Student: The target is profilin from Trichomonas vaginalis.

Target sequence: MSWSDQLVQLKTESTGCAIITQQGALCAKEGTWKATQDELLKYITYFTEPSPALSGLYYGGEKYICNQANTEMVFAMKGKQAVVLQKTKTLIIAGFTDGQFHPAALSASVGKVAQYLTSSNL

Starting minibinder sequence: MTDEEIFEKLAVLMRKELREIRRAGDERARRRGMRALRNIARESARNPNISEETRRALEALANA

A model of the two together, with the target as the first chain:
């Protein structure tokens, strides 16, 4: 599966998605992606120190309950909504579902893009 | 790694992927893949912290 196929899959299985550098610069954005710059900068810190994310993650000004956080991935929910963040060597791949798409499918789609970029030294 | 270095590497990856997309036999898959890569290139070209050379490379990809 090519990277473009994985990108298309992520786009079609999310309400919104983004690719961000680990300095907080936007590389790509599709659909509805509500994270503010201050929120993005906070997300970056979780991949060095995950524990604070477990106290809650803010997305679009709203608090999400973080169900999983480690140095590779953060997963948070608010009702049927979910935010998934997955780190590569240089980037963070992010996805959001408003509930139309199952969080597990979102997480898998984010992971495939992240894994491809990691294998390509990104 | 700086934004310049990241976006230069990303441009290289996207050029490689563009060649793969153009070889695809399925026209709809080709169009969807092209749109996805152009979107990345267009957004990345807006970054104020990249060189003019890198910005031009990303713009060329966005218009490919």
């Amino acid at each position: 599966m090519s990277w473009s196929d994985q990108l298309v899959q992520l786009k079609t299985e999310s309400t919104g998605c983004a690719i961000i550098t680990q300095q907080g610069a936007l590389c790509a954005k599709e659909g509805t992606w509500k994270a503010t710059q201050d929120e993005l900068l906070k997300y970056i810190t979780y991949f060095t120190e995950p524990s604070p994310a477990l106290s809650g993650l803010y997305y679009g000004g709203e608090k999400y309950i973080c169900n999983q956080a480690n140095t590779e991935m953060v997963f948070a929910m608010k009702g049927k909504q979910a935010v998934v963040l997955q780190k590569t060597k240089t980037l963070i791949i992010a996805g959001f579902t408003d509930g139309q798409f199952h969080p597990a499918a979102l997480s898998a789609s984010v992971g495939k893009v992240a894994q491809y970029l990691t294998s390509s030294n990104l | 790694m700086t934004d310049e270095e990241i976006f230069e590497k990303l441009a290289v990856l996207m050029r490689k992927e563009l060649r793969e997309i153009r070889r695809a036999g399925d026209e709809r898959a080709r169009r969807r893949g092209m749109r996805a890569l152009r979107n990345i290139a267009r957004e990345s070209a807006r970054n104020p912290n990249i060189s003019e050379e890198t910005r031009r490379a990303l713009e060329a990809l966005a218009n490919a």

Tutor: Every structure and binding outcome here comes from prediction, not measurement.

Student: What does Asn47→Ser do in the binder's loop?

Tutor: Asn47 only grazes target Ala25. Predicted binding is stronger with serine, so this design becomes the incumbent, the base for further mutations. Ser47 hardly reaches Ala25 either, but binder Phe7 now rests against it, suggesting an indirect benefit.

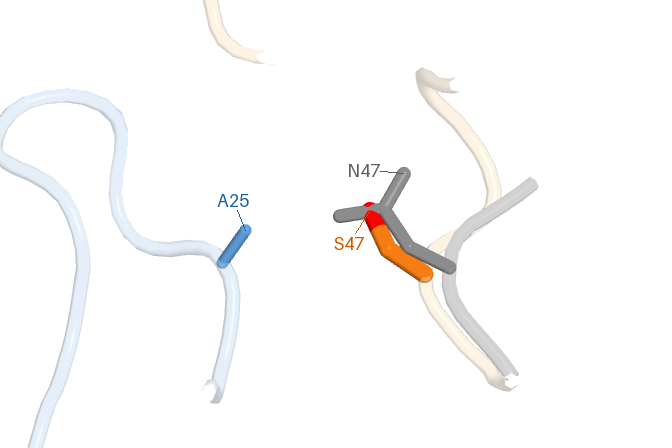
Asn47→Ser beside target Ala25, with the old side chain gray, the new one orange and the target blue. These views use one predicted model apiece and draw its polar contacts as dashes; the description keeps to bonds found in a majority of the models.

Student: And Leu13→Ile, in the first helix?

Tutor: Leu13 nestles against target Trp3, Tyr116, Ser120 and Leu122. Predicted binding weakens, so leucine stays. Isoleucine only skims those residues, probably because branching nearer the backbone gives it the wrong shape for this largely hydrophobic patch.

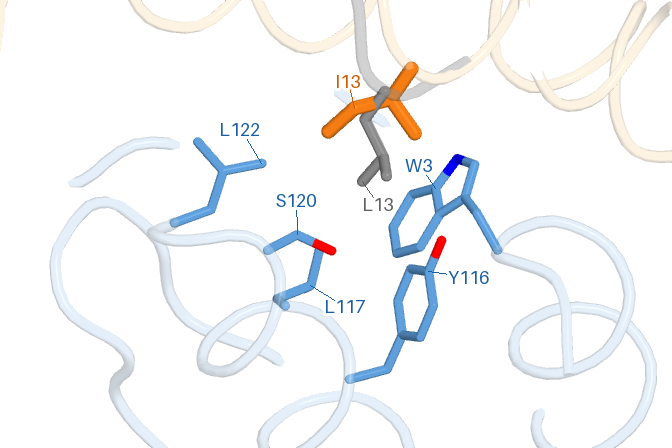
Leu13→Ile among target Trp3, Tyr116, Ser120 and Leu122.

Student: What about Leu37→Phe + Glu43→Arg, in the second helix?

Tutor: Leu37 touches target Trp3, and Glu43 lies along target Leu26, Cys27 and Ala28. The pair makes predicted binding far weaker and is dropped. Arg43 keeps those neighbors, while Phe37 finds no lasting contact. An oversized ring or the reversed charge could be responsible, but this design cannot separate them.

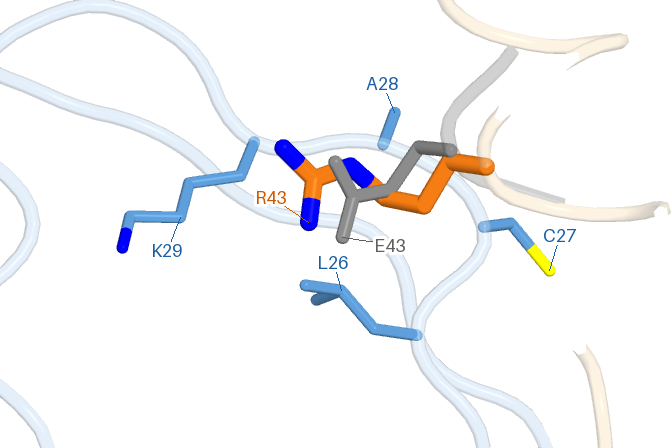
Glu43→Arg beside target Leu26, Cys27, Ala28 and Lys29.

Student: How does Ala36→Val fare?

Tutor: Ala36, in the second helix, scarcely reaches target Leu7 and Val8. Valine gives stronger predicted binding and joins the incumbent. It sits against both residues, so its extra methyl groups likely fill a hydrophobic gap beside the target's helix.

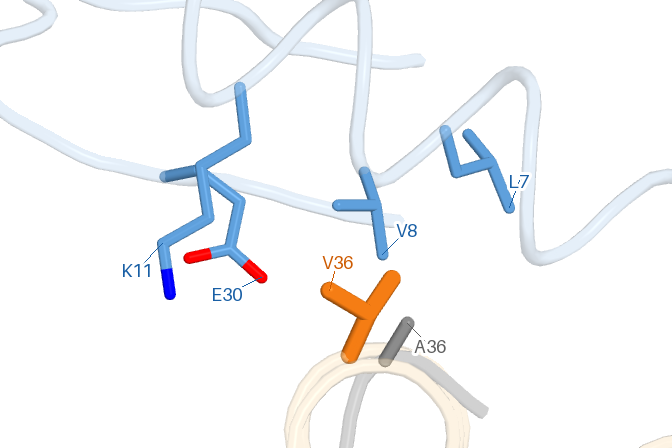
Ala36→Val near target Leu7, Val8, Lys11 and Glu30.

Student: What happens with Gly33→Lys, a turn earlier?

Tutor: Gly33 has only glancing contact with target Ser4 and Val8. Predicted binding is about the same, and glycine stays. Lysine leans on Ser4 and forms a salt bridge with target Asp5, but binder Glu17 loses hydrogen bonds to target Tyr116 and the Trp3 backbone. The gains and losses may cancel.

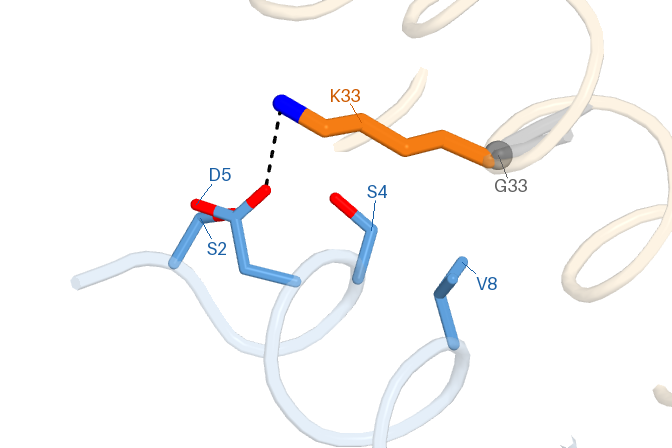
Gly33→Lys near target Ser2, Ser4, Asp5 and Val8.

Student: And Ser44→Leu, farther along that helix?

Tutor: Ser44 hydrogen-bonds to the backbone of target Cys27. This design has weaker predicted binding and is set aside. The binder shifts, Leu44 meets target Thr90, and binder Asp3 loses its hydrogen bond to target Thr21. Leucine's side chain cannot bond to the strand's backbone, and its bulk probably forces the move.

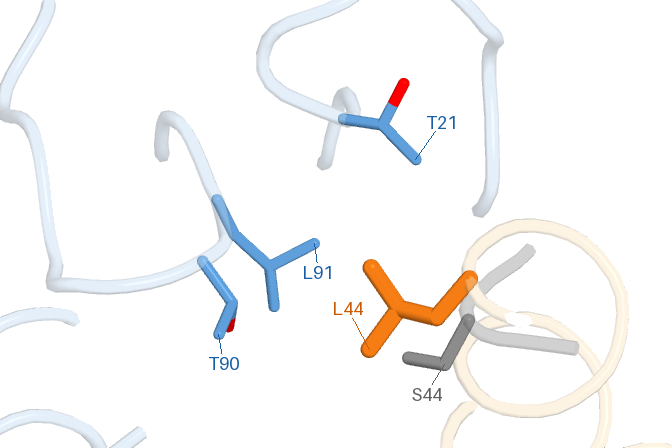
Ser44→Leu near target Thr90, Thr21 and Leu91, with the old binder overlaid on the new pose.

Student: What does Glu43→Arg do alone?

Tutor: Glu43 still lies along target Leu26, Cys27 and Ala28. Predicted binding is weaker, so glutamate remains. Arginine additionally reaches target Lys29, whose backbone loses its hydrogen bond with binder Asn39. A long, positive side chain may be unwelcome beside that lysine. The earlier pair's larger loss suggests Phe37 also did harm, though the incumbent has since changed.

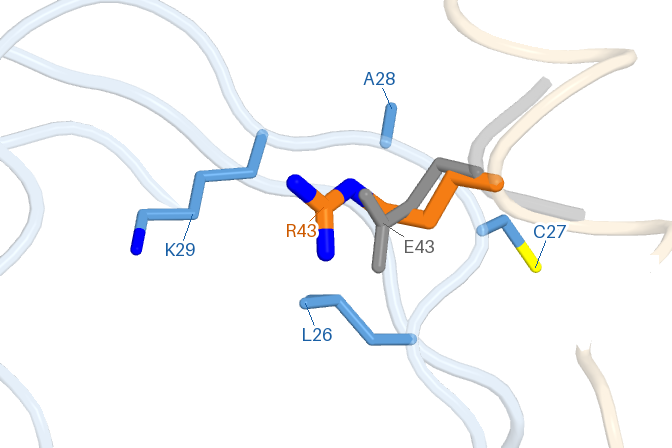
Glu43→Arg alongside target Leu26, Cys27, Ala28 and Lys29.

Student: What about Glu17→Asp + Ile40→Ser?

Tutor: In the first helix, Glu17 touches target Trp3 and hydrogen-bonds to target Tyr116 and the backbone of Trp3 and Ser4. In the second, Ile40 contacts target Leu7 and Ala28. Together the mutations strengthen predicted binding, and both carry forward. Asp17 hydrogen-bonds to target Ser2 and Ser4, including Ser4's backbone, while Ser40 hydrogen-bonds to Trp3 and rests against it and Ala28. A short carboxylate plausibly suits the start of the target's helix, and a hydroxyl can partner tryptophan's ring NH, but neither mutation can be credited alone.

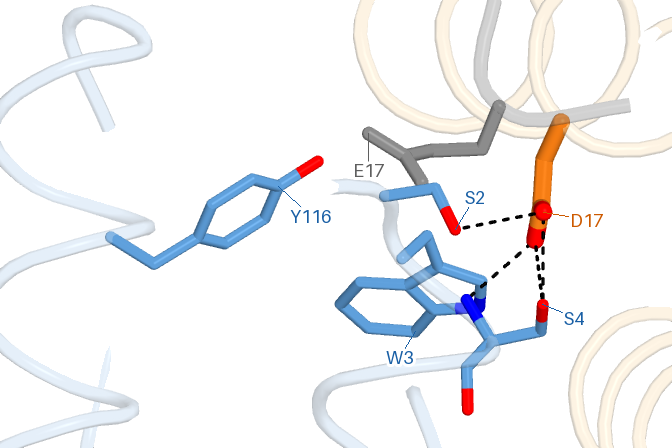
Glu17→Asp beside target Ser2, Trp3, Ser4 and Tyr116.

Student: How does Glu43→Gly compare?

Tutor: In this incumbent, Glu43 rests only on target Leu26. Predicted binding is essentially unchanged, and the mutation is not adopted. Glycine hardly meets Leu26, so glutamate seems dispensable. Arginine's penalty therefore probably comes from what it adds.

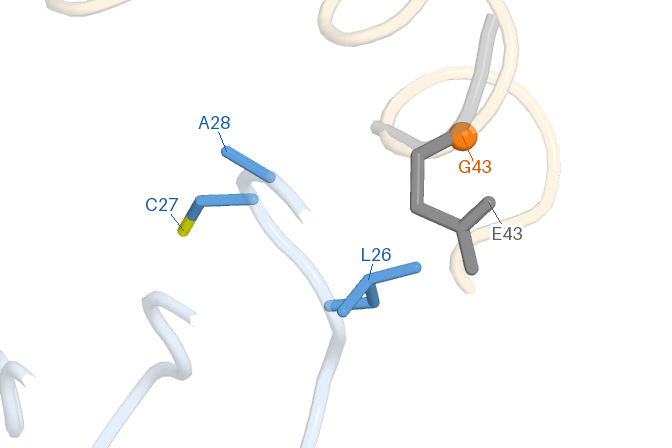
Glu43→Gly near target Leu26, Cys27 and Ala28.

Student: And Leu37→Arg?

Tutor: Leu37 now just brushes target Trp3. Predicted binding becomes far weaker, so leucine stays. The variant cannot be placed reliably on the target, leaving no contacts to explain the loss. Arginine, like phenylalanine, may be too large here, and its charge could disturb the binder's own packing.

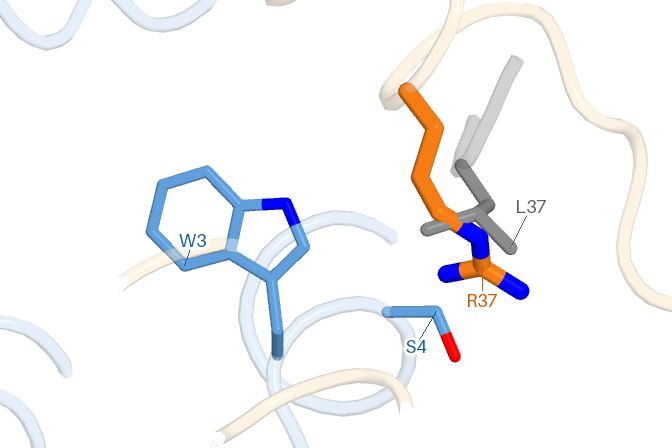
Leu37→Arg near target Trp3 and Ser4, with the variant overlaid on the earlier design's pose.

Student: What does Ser47→Thr do in the loop?

Tutor: Ser47 lightly touches target Ala25. Predicted binding holds about level, and serine is retained. Threonine makes fuller contact with Ala25, which apparently adds little.

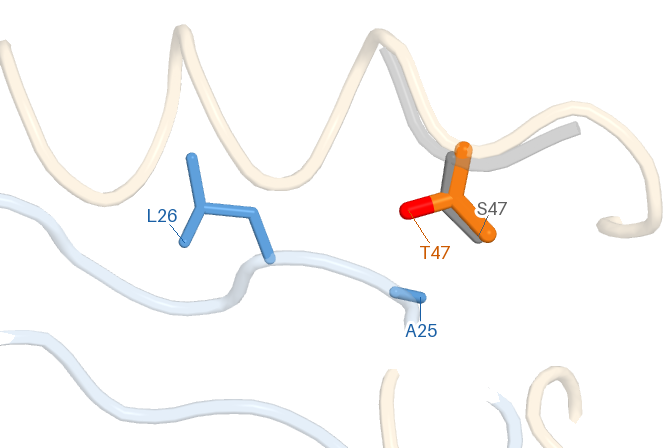
Ser47→Thr beside target Ala25 and Leu26.

Student: What about Arg32→Asn, in the second helix?

Tutor: Arg32 leans against target Val8. There is no clear change in predicted binding, so the incumbent stands. The shorter asparagine scarcely reaches Val8, suggesting that arginine's contact matters little.

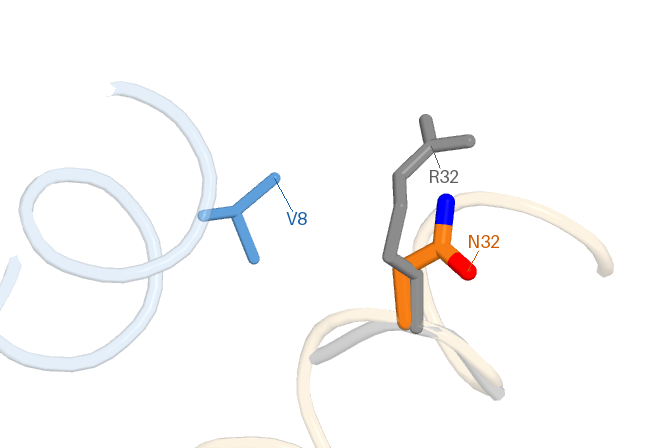
Arg32→Asn beside target Val8.

Student: And Ile21→Val, in the first helix?

Tutor: Ile21 grazes target Ser4. Predicted binding stays much the same, and isoleucine is kept. Valine grazes Ser4 too, so the missing carbon probably does little at the interface.

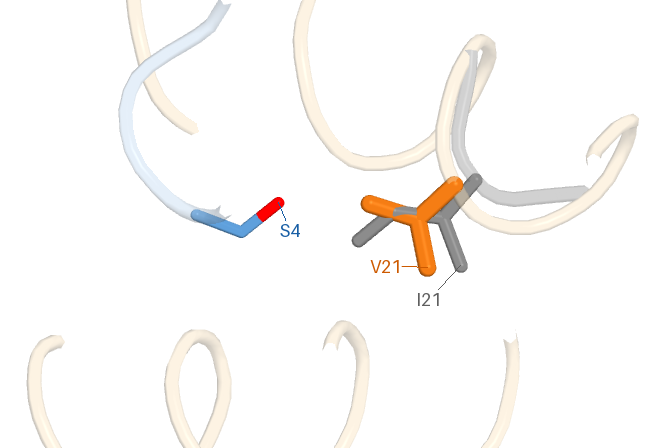
Ile21→Val beside target Ser4.

Student: How does Val36→Ser fare?

Tutor: Val36 fits against target Ser4, Leu7 and Val8. With serine, predicted binding is far weaker, so valine remains. No dependable pose emerges, but the earlier gain over alanine suggests that this spot needs hydrophobic bulk, which a small polar side chain cannot supply.

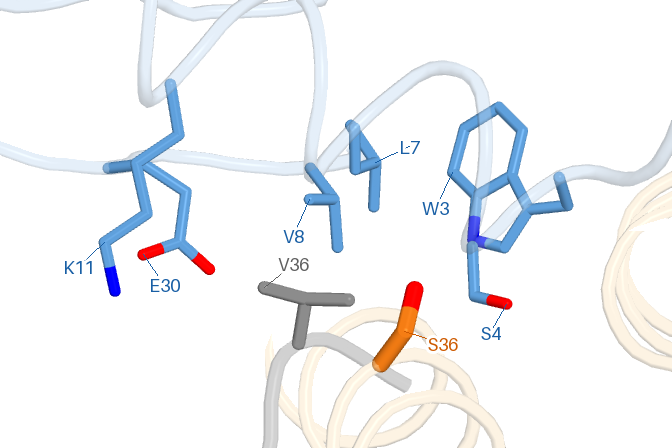
Val36→Ser near target Ser4, Leu7 and Val8, with the variant overlaid on the earlier design's pose.

Student: What happens with Asp17→Gln?

Tutor: Asp17 hydrogen-bonds to target Ser2 and to both the side chain and backbone of target Ser4. Predicted binding weakens sharply, and aspartate stays. Glutamine still touches both serines but bonds only to Ser2. Being longer and neutral, it likely matches the start of that helix poorly.

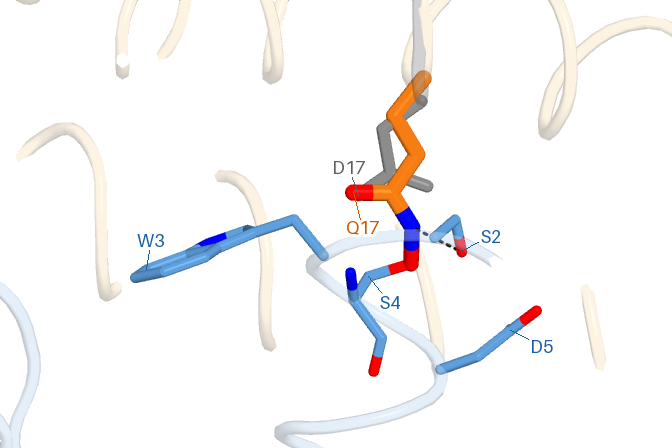
Asp17→Gln beside target Ser2, Trp3, Ser4 and Asp5.

Student: And Ile6→Val + Asp17→His?

Tutor: Ile6, in the first helix, contacts target Thr21 and Thr90, while Asp17 holds target Ser2 and Ser4. The result is far weaker predicted binding, and neither mutation is kept. Val6 retains only Thr90, and His17 trades the serines for a hydrogen bond and packing with target Trp3. Given the glutamine result, losing aspartate is a plausible cause, though valine's share is unknown.

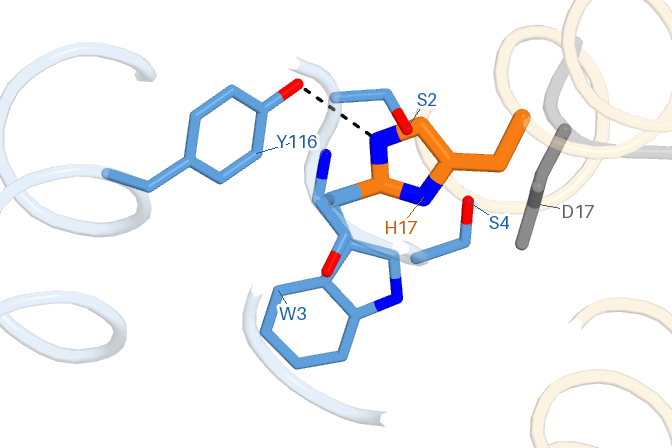
Asp17→His beside target Ser2, Trp3, Ser4 and Tyr116.

Student: Which design ranks best overall?

Tutor: The one carrying Glu17→Asp + Ala36→Val + Ile40→Ser + Asn47→Ser. Its predicted binding is far stronger than the starting design's, and its interface is modelled with confidence.

Its sequence: MTDEEIFEKLAVLMRKDLREIRRAGDERARRRGMRVLRNSARESARSPNISEETRRALEALANA

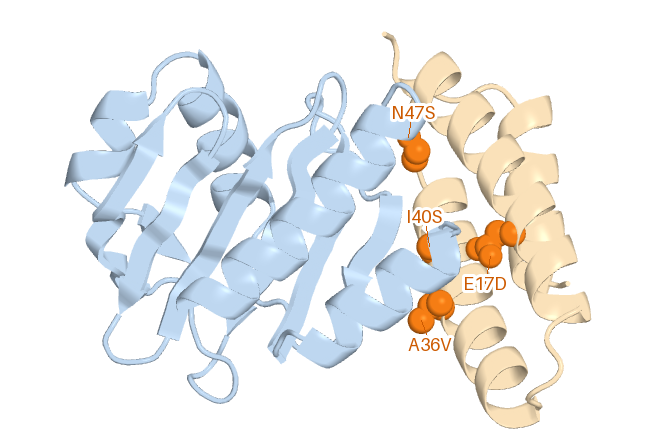
The whole final complex, with the target pale blue, the binder pale orange and side chains that differ from the start as orange spheres.

Student: So what does this target want from a binder?

Tutor: The predictions favor a close fit around the target's N-terminal helix. That means a short, acidic Asp17 bonding to target Ser2 and Ser4, and a compact, hydrophobic Val36 against target Leu7 and Val8. Binder Leu10, Met14 and Ser40 surround target Trp3, though Ser40 is supported only in combination with Asp17.

Elsewhere, they favor a small, polar Ser44 at the backbone of target Cys27, and serine or threonine at binder position 47. Binder Asp3, Ile6 and Phe7 gather around target Thr21, and binder Asn39 bonds to target Lys29 and Glu30, but none of these is varied alone. Binder positions 21, 32 and 33 tolerate the substitutions tried, and position 43 accepts glycine.

The predictions disfavor isoleucine in place of the binder's Leu13, glutamine and probably histidine at 17, serine at 36, arginine and probably phenylalanine at 37, arginine at 43, and leucine at 44.